The binder covered a largely helical surface of an Hpt domain-containing protein from Zoogloea, where aspartates and glutamates lay among leucines, alanines and glycines. The binder was an antibody Fv with a heavy chain (HC) and a light chain (LC), and residues were numbered sequentially along each chain. All structures and binding outcomes were computational predictions, and none was measured.

Target sequence: MIHWQDLESRYAGKPEFIRKLLGVFVNSQTPTVDELRVMAADGDTENLARLAHSLKGSAGNIMARDLMGLALETEHAARDKLPEAMGLACDLADGLNATLAEIAERLKA

Starting Fv: VH: QVQLVQSGAEVKKPGSSVKVSCKASGGSFSSYAIHWVRQAPGQGLEWIGRILPIFGATNYNQKFKGRATITADKSTSTAYMELSSLRSEDTAVYYCARPSEKGRFYIGYWGQGTLVTVSS VL: QIQLTQSPSSLSASVGDRVTITCSASSSVNYIYWYQQKPGKAPKAWIYYTDNLESGVPSRFSGSGSGTDYTLTISSLQPEDFATYYCQQHYGSLYTFGGGTKVEIK

Folding the sequences together gives this model.
Amino acid sequence: MIHWQDLESRYAGKPEFIRKLLGVFVNSQTPTVDELRVMAADGDTENLARLAHSLKGSAGNIMARDLMGLALETEHAARDKLPEAMGLACDLADGLNATLAEIAERLKA
Amino acid sequence: QVQLVQSGAEVKKPGSSVKVSCKASGGSFSSYAIHWVRQAPGQGLEWIGRILPIFGATNYNQKFKGRATITADKSTSTAYMELSSLRSEDTAVYYCARPSEKGRFYIGYWGQGTLVTVSS
Amino acid sequence: QIQLTQSPSSLSASVGDRVTITCSASSSVNYIYWYQQKPGKAPKAWIYYTDNLESGVPSRFSGSGSGTDYTLTISSLQPEDFATYYCQQHYGSLYTFGGGTKVEIK
């Protein structure tokens, strides 16, 4: 999920900055879980592509490389209107939800 | 060339638990959901739940929430399904299954099945 | 959760017959997937995205439908087609199978 060592290396051991960055991610991306599911249910490939593109960038900023990769795959499938796009959106929502839970657990410590 | 190989048959007493394993080979493990589906004797297919191993994300049929636990070990490419508080109506063949590369909602690969018998 | 109702639950037919199996969803779905199962065997993927045949599935099989009503049709039943057929759908990350339709020899 999150590559914690890479994240810590990137910010030269600034743990309070890392906590703030993760907090911003949680606040901004918590609504995205249900938005992805709604877009999947509605077949909204155009908005799905934009949302997946945005999530790809945000996931990259926190070294959530698996989430970033799935967001990229979802964005591509949505742009090409592939049948699997809506399923990828649901997997992406589930992956985002799990990543948010991982961050929440880490920030308690 | 994707193969799903399940653990062997089990005989269990009511009130106990069973844990069935599913080892995947011949393809990417972590990026595809692993589904668990059961079939009681003479009955239809019943979806239990799934895991997306790359995230550990799980979804369950509400009928099994609180009793079924699906896990995955990415290092061994193995998924597990544990069912607790067993009853005689839990006697079934339990399948693991995986989508094909062409459709995440299309379950293209099935394990051989594991018979779980619950009897007093 | 969306429920799938298959009709009929069983049927008897002769070699050469045209067979139609229905799958009705309790609310609209995007796609239906079909599986063939023979006794003592795991199900086999058969039709995906409503109307696409899996590799190796004979052209006498077809799928159709939209919204809540879907069908699997066998244009000329063959001896190897006697099996149970299941439909399946997903809504979000939740999956449902139909109750199955057993196709038996008359």

At the start, HC Arg50 in CDR-H2 formed salt bridges with target Asp91 and Asp94, while HC Leu52, Ile54, Phe55 and Ala57 lay against the helices. In CDR-H3, HC Arg104 paired with target Glu73 and Asp91, and HC Phe105 covered target Gly87. LC Tyr49 rested on target Pro83, and LC Ser93 hydrogen-bonded to target Asp94.

HC Phe55Leu scored far below the starting design. The phenyl ring had lain against target Met1, Asp66, Leu67, Leu70 and Gly95, and the mutant could not be placed reliably on the target. Leucine is also hydrophobic but is smaller and not flat, which suggested that this patch needed the shape of the ring.

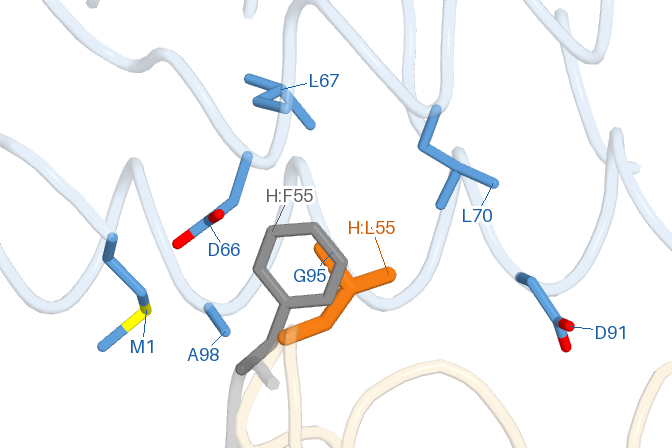
HC Phe55Leu laid onto the earlier pose, with the old side chain gray, the new one orange, and target residues including Met1, Leu67, Leu70 and Gly95 blue. Here and below, any dashes link polar atoms that lie close in one sampled model; only those that persist from model to model count as bonds in the text.

HC Ser100Ala was computed to be favorable and became the running best. Neither side chain at this CDR-H3 position made steady contact with the target, but the neighbors shifted. HC Lys102 took over the salt bridge to target Glu73 from HC Arg104, which also left target Leu88, and HC Phe105 reached target Cys90. Removing the hydroxyl may have let the loop settle differently.

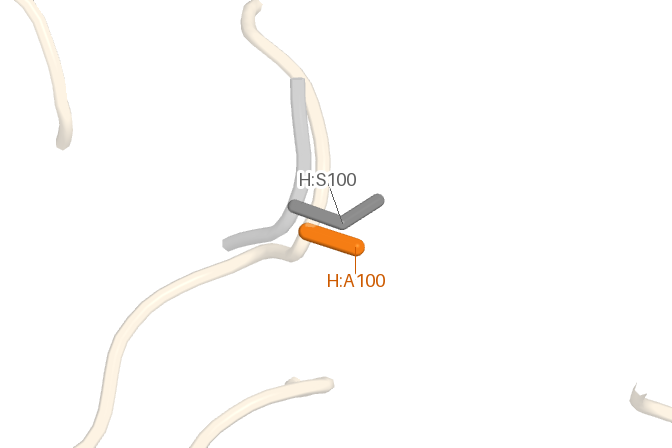
HC Ser100Ala, with no target residue close enough to be drawn.

HC Leu52Ile/Phe55Ile/Gly103Tyr with LC Tyr49Leu was a far poorer predicted binder than the running best. No dependable pose emerged. Previously, HC Leu52 had met target Asp91, HC Phe55 had covered the leucine patch, HC Gly103 had skimmed the helix around target Gly87, and LC Tyr49 had met target Pro83. Losing the HC Phe55 ring could have been enough, although crowding by the new tyrosine was also plausible.

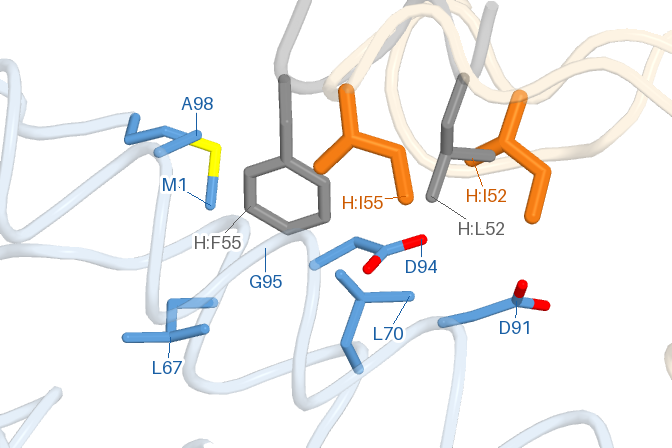
HC Leu52Ile/Phe55Ile near target Leu67, Leu70, Asp91 and Gly95.

LC Gly92His scored below the running best. The CDR-L3 glycine had only grazed target Cys90, whereas histidine lay against target Ala41, and HC Asn59 gained a hydrogen bond to target Asp94. These added contacts did not explain the decline.

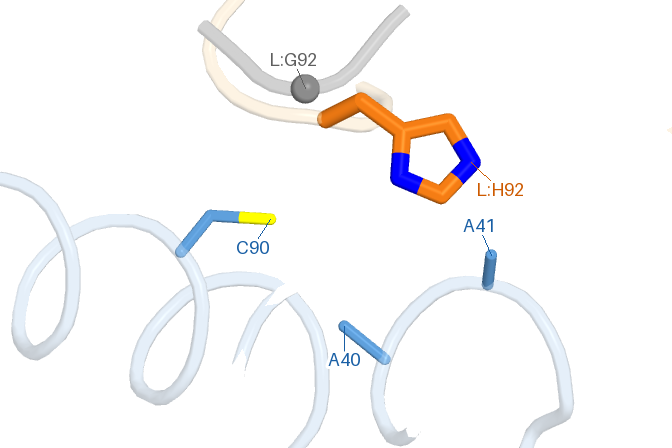
LC Gly92His beside target Ala40, Ala41 and Cys90.

HC Phe55Tyr was computed to be strongly unfavorable. The ring's fit against target Asp66, Leu67, Leu70 and Gly95 gave way to an uncertain placement of the Fv. Tyrosine adds only a hydroxyl, so an aromatic ring alone was not sufficient. The site probably lacked either room or a hydrogen-bond partner for that group.

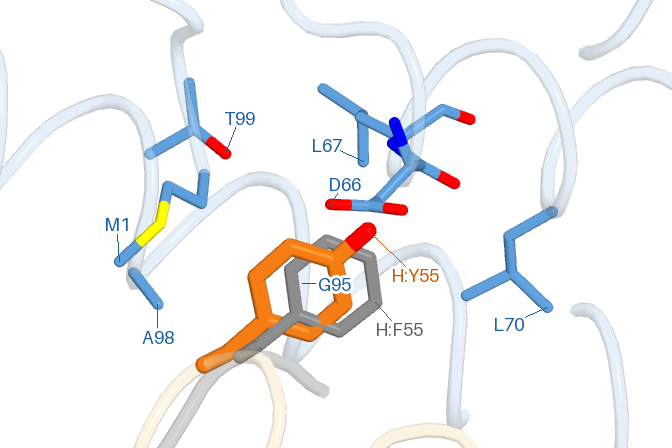
HC Phe55Tyr among target Asp66, Leu67, Leu70, Gly95 and Thr99.

HC Ala57Thr/Pro99Ile/Lys102Arg/Phe105Asp scored far below the running best and had no well-defined pose. HC Ala57 had touched target Asp94, HC Lys102 had paired with target Glu73, and HC Phe105 had covered target Met86, Gly87 and Cys90; HC Pro99 had made no lasting contact. Replacing a ring with a carboxylate beside an acidic helix seemed a likely cost, but the four changes could not be separated.

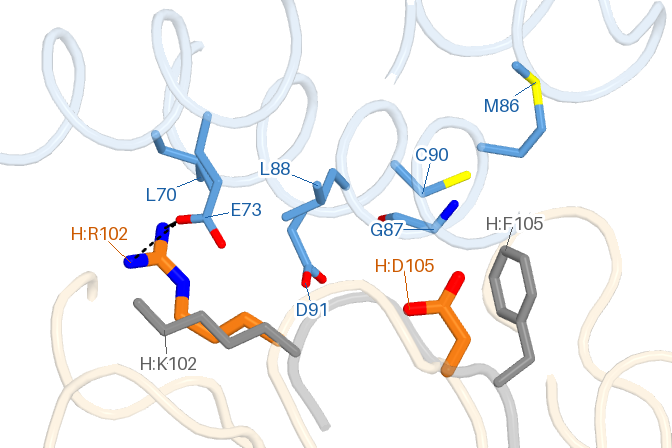
HC Lys102Arg/Phe105Asp with target Glu73, Met86, Gly87, Cys90 and Asp91.

HC Asn59Tyr gave a much poorer predicted binder. Asparagine had just brushed target Asp94, while tyrosine pressed against it and hydrogen-bonded to both it and target Arg37. HC Arg104 picked up target Glu73, Leu88 and Asp91, but HC Ala57 lost target Asp94 and HC Lys102 lost its salt bridge to target Glu73. The larger side chain may have made its new bonds by displacing a better overall fit.

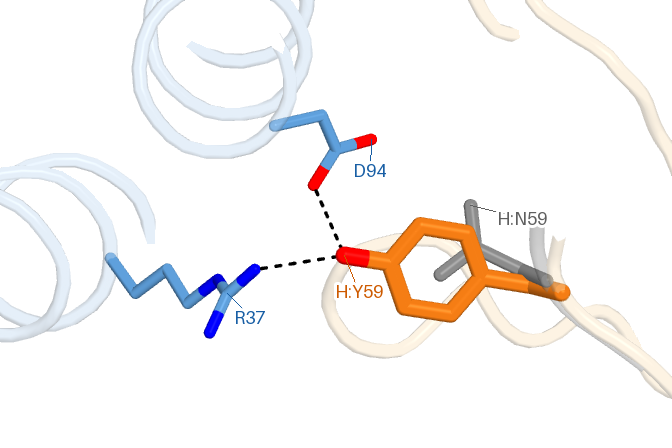
HC Asn59Tyr next to target Arg37 and Asp94.

For HC Phe55Arg, the computed effect was highly unfavorable. No reliable complex replaced the ring's contacts with target Asp66, Leu67, Leu70 and Gly95. Despite the nearby acids, this patch was mostly nonpolar and presumably could not repay the cost of burying a charge.

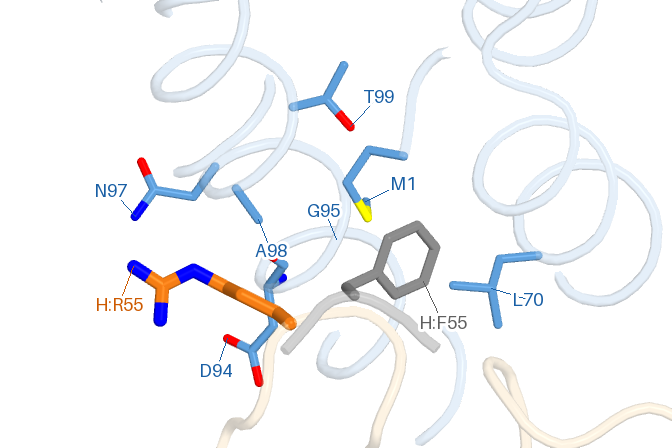
HC Phe55Arg near target Met1, Leu70, Asp94, Gly95 and Ala98.

LC Tyr49Phe scored level with the running best and was not kept. Both rings rested on target Pro83, so the hydroxyl of this CDR-L2 residue appeared dispensable.

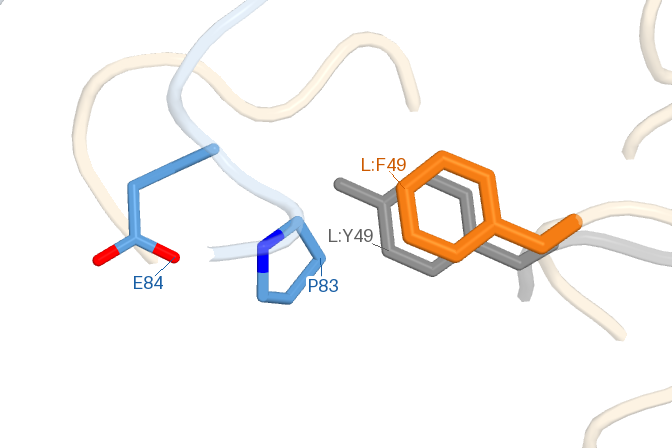
LC Tyr49Phe beside target Pro83 and Glu84.

HC Gly108Asp produced a better predicted binder and joined HC Ser100Ala in the running best. Neither residue steadily touched the target, so the contacts offered no explanation. Aspartate allows fewer backbone conformations than glycine and might have steadied the base of CDR-H3.

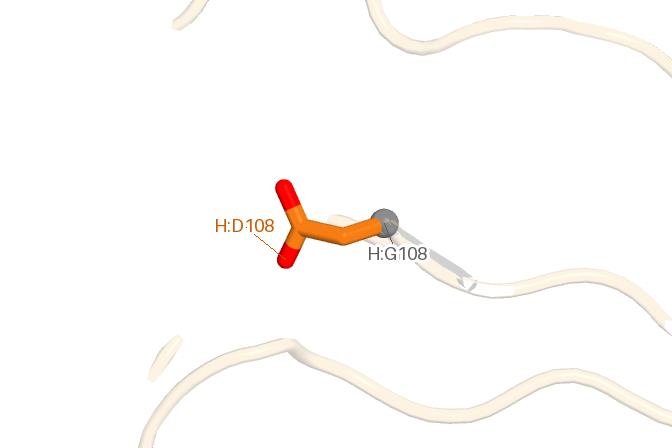
HC Gly108Asp, with no target residue within drawing range.

HC Ala57Arg scored far below the new running best. The alanine methyl had sat against target Asp94, and with arginine the Fv found no convincing position. Although a salt bridge was chemically possible, the space may have been too tight for so long a side chain.

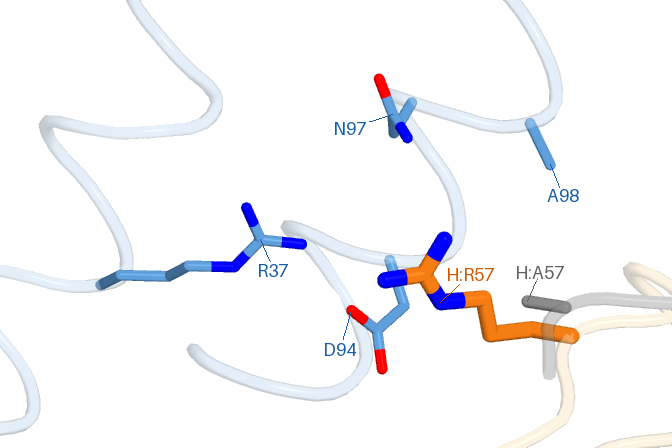
HC Ala57Arg with target Arg37, Asp94, Asn97 and Ala98.

HC Ser31Asp/Ile54Thr with LC Gly92His/Tyr95Ile was computed to be favorable, and all four changes entered the running best. HC Thr54 kept the isoleucine's contact with target Asp66, and LC His92 lay against target Arg37 where glycine had grazed target Cys90. HC position 31 and LC position 95 had no steady contact before or after, and HC Phe105 lost target Met86. A polar threonine might have suited the aspartate better, but no single change could be credited. The histidine had been unfavorable alone in an earlier background.

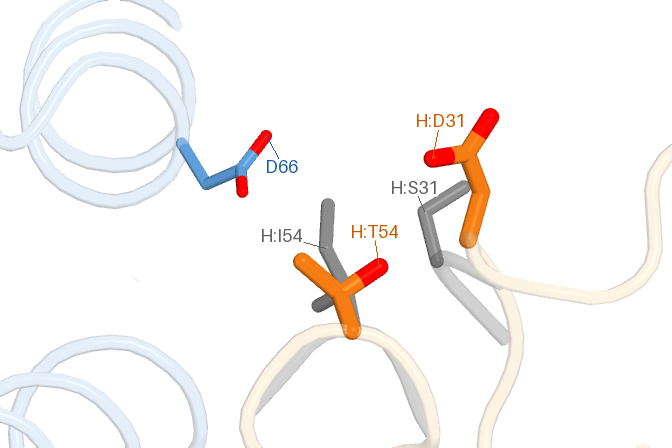
HC Ser31Asp/Ile54Thr with target Asp66.

LC Tyr91Phe was computed to be about neutral, and tyrosine stayed. Either ring made only glancing contact with target Ala41, which apparently left the hydroxyl little to do.

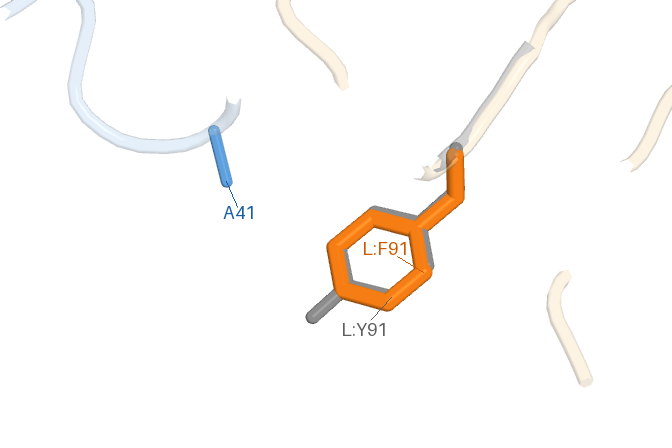
LC Tyr91Phe near target Ala41.

LC His92Gly, a return to the starting residue, scored about the same as the running best, which kept its histidine. Contact with target Arg37 was exchanged for a light touch on target Cys90. This implied that the earlier four-change gain came from among HC Ser31Asp, HC Ile54Thr and LC Tyr95Ile.

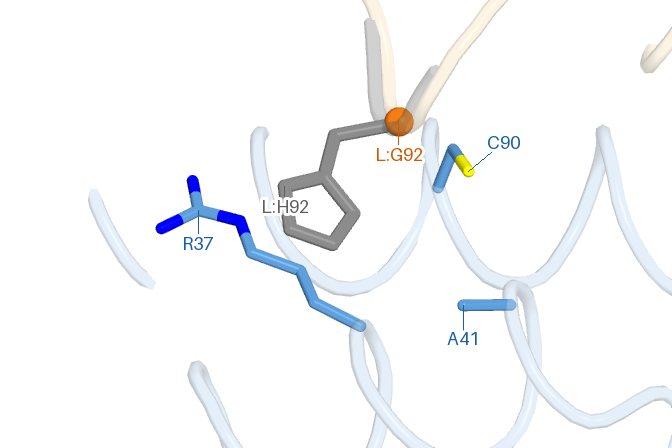
LC His92Gly with target Arg37, Ala41 and Cys90.

HC Phe105Tyr was a comparable predicted binder and was not adopted. The ring still covered target Gly87 and Cys90, and it now also touched and hydrogen-bonded to target Asp91. Unlike HC position 55, this site accepted a hydroxyl, though the new bond may only have offset the cost of shedding water.

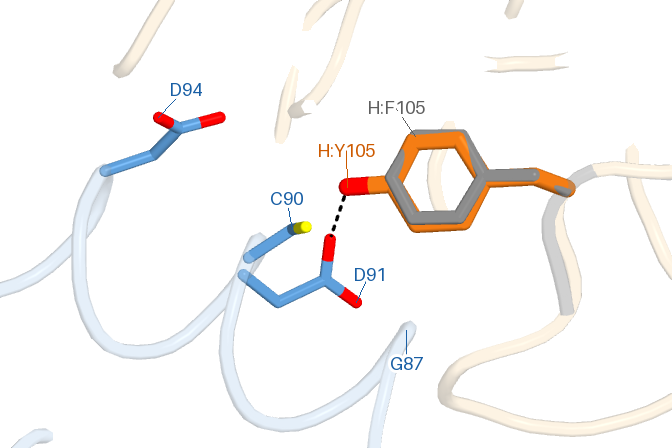
HC Phe105Tyr alongside target Gly87, Cys90, Asp91 and Asp94.

With HC Ala57Lys, the design scored below the running best. Lysine lay against target Asp94 as alanine had, without forming a salt bridge, and LC Asn30 gained a hydrogen bond to the backbone of target Ala40. The loss was milder than with arginine, but both results suggested that a long, positive side chain fitted this spot poorly.

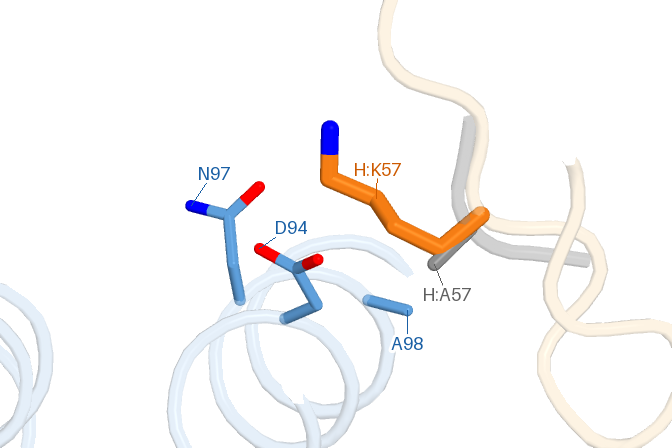
HC Ala57Lys next to target Asp94, Asn97 and Ala98.

LC Tyr91Asp left predicted binding essentially unchanged and was not carried forward. The faint contact with target Ala41 disappeared, a further sign that this side chain contributed little to the interface.

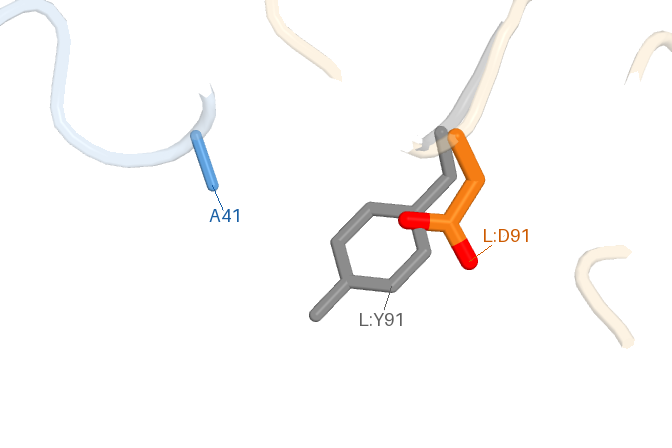
LC Tyr91Asp with target Ala41.

LC Asn30Phe scored on a par with the running best and was not retained. The CDR-L1 asparagine had hydrogen-bonded to the backbone of target Ala41, whereas phenylalanine spread over target Ala41, Asp42 and Gly43. The broader packing may have roughly compensated for the lost bond.

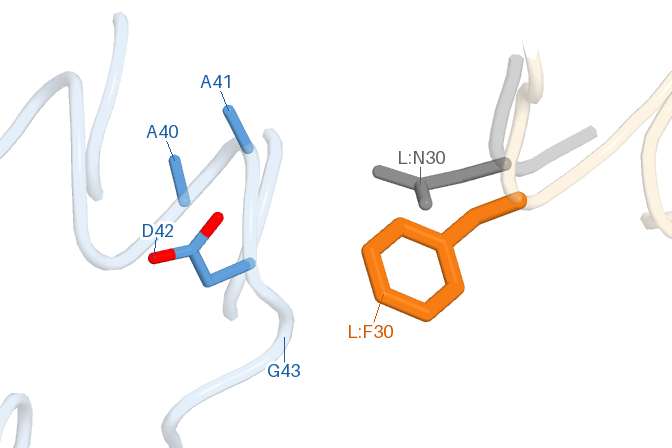
LC Asn30Phe beside target Ala40, Ala41, Asp42 and Gly43.

The best design overall carried HC Ser31Asp/Ile54Thr/Ser100Ala/Gly108Asp and LC Gly92His/Tyr95Ile. It was a far better predicted binder than the starting Fv, and its interface was modelled with confidence.

Final Fv: VH: QVQLVQSGAEVKKPGSSVKVSCKASGGSFSDYAIHWVRQAPGQGLEWIGRILPTFGATNYNQKFKGRATITADKSTSTAYMELSSLRSEDTAVYYCARPAEKGRFYIDYWGQGTLVTVSS VL: QIQLTQSPSSLSASVGDRVTITCSASSSVNYIYWYQQKPGKAPKAWIYYTDNLESGVPSRFSGSGSGTDYTLTISSLQPEDFATYYCQQHYHSLITFGGGTKVEIK

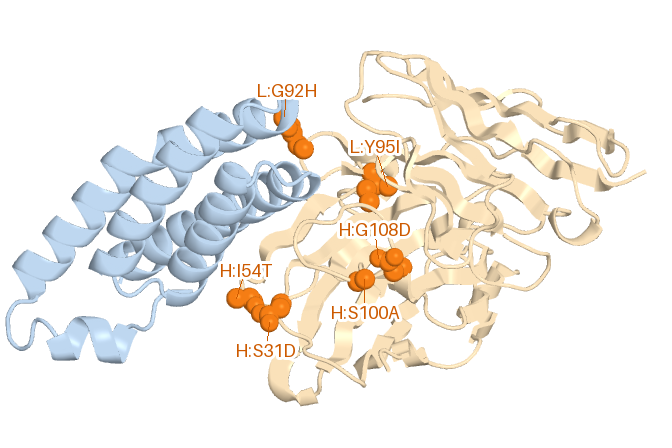
The whole final complex, with the target pale blue, the binder pale orange, and the side chains that differ from the start as orange spheres.

The predictions most clearly favored phenylalanine at HC position 55, against target Leu67, Leu70 and Gly95; leucine, tyrosine and arginine were each strongly unfavorable there. A second ring at HC position 105 covered target Gly87 and Cys90, and either phenylalanine or tyrosine served. Around these rings, the best model met the target's acids with positive charges and hydrogen-bond donors: HC Arg50 paired with target Asp91 and Asp94, HC Lys102 paired with target Glu73, the HC Gly103 backbone bonded to target Asp91, and LC Ser93 bonded to target Asp94. HC Leu52 and Thr54 added packing against target Asp91 and Asp66, respectively. None of these surrounding residues was changed alone, so their importance was inferred from the structure.

Near target Asp94, the predictions favored the compact HC Ala57 and Asn59, and argued against a long basic residue at the former or tyrosine at the latter, even when extra bonds appeared. LC positions 30, 49 and 91 tolerated the changes tried but offered no gain. The single changes that improved predicted binding were alanine at HC position 100 and aspartate at HC position 108, neither in steady contact with the target, which suggested that this surface rewarded a well-positioned CDR-H3 more than added contacts at its edge.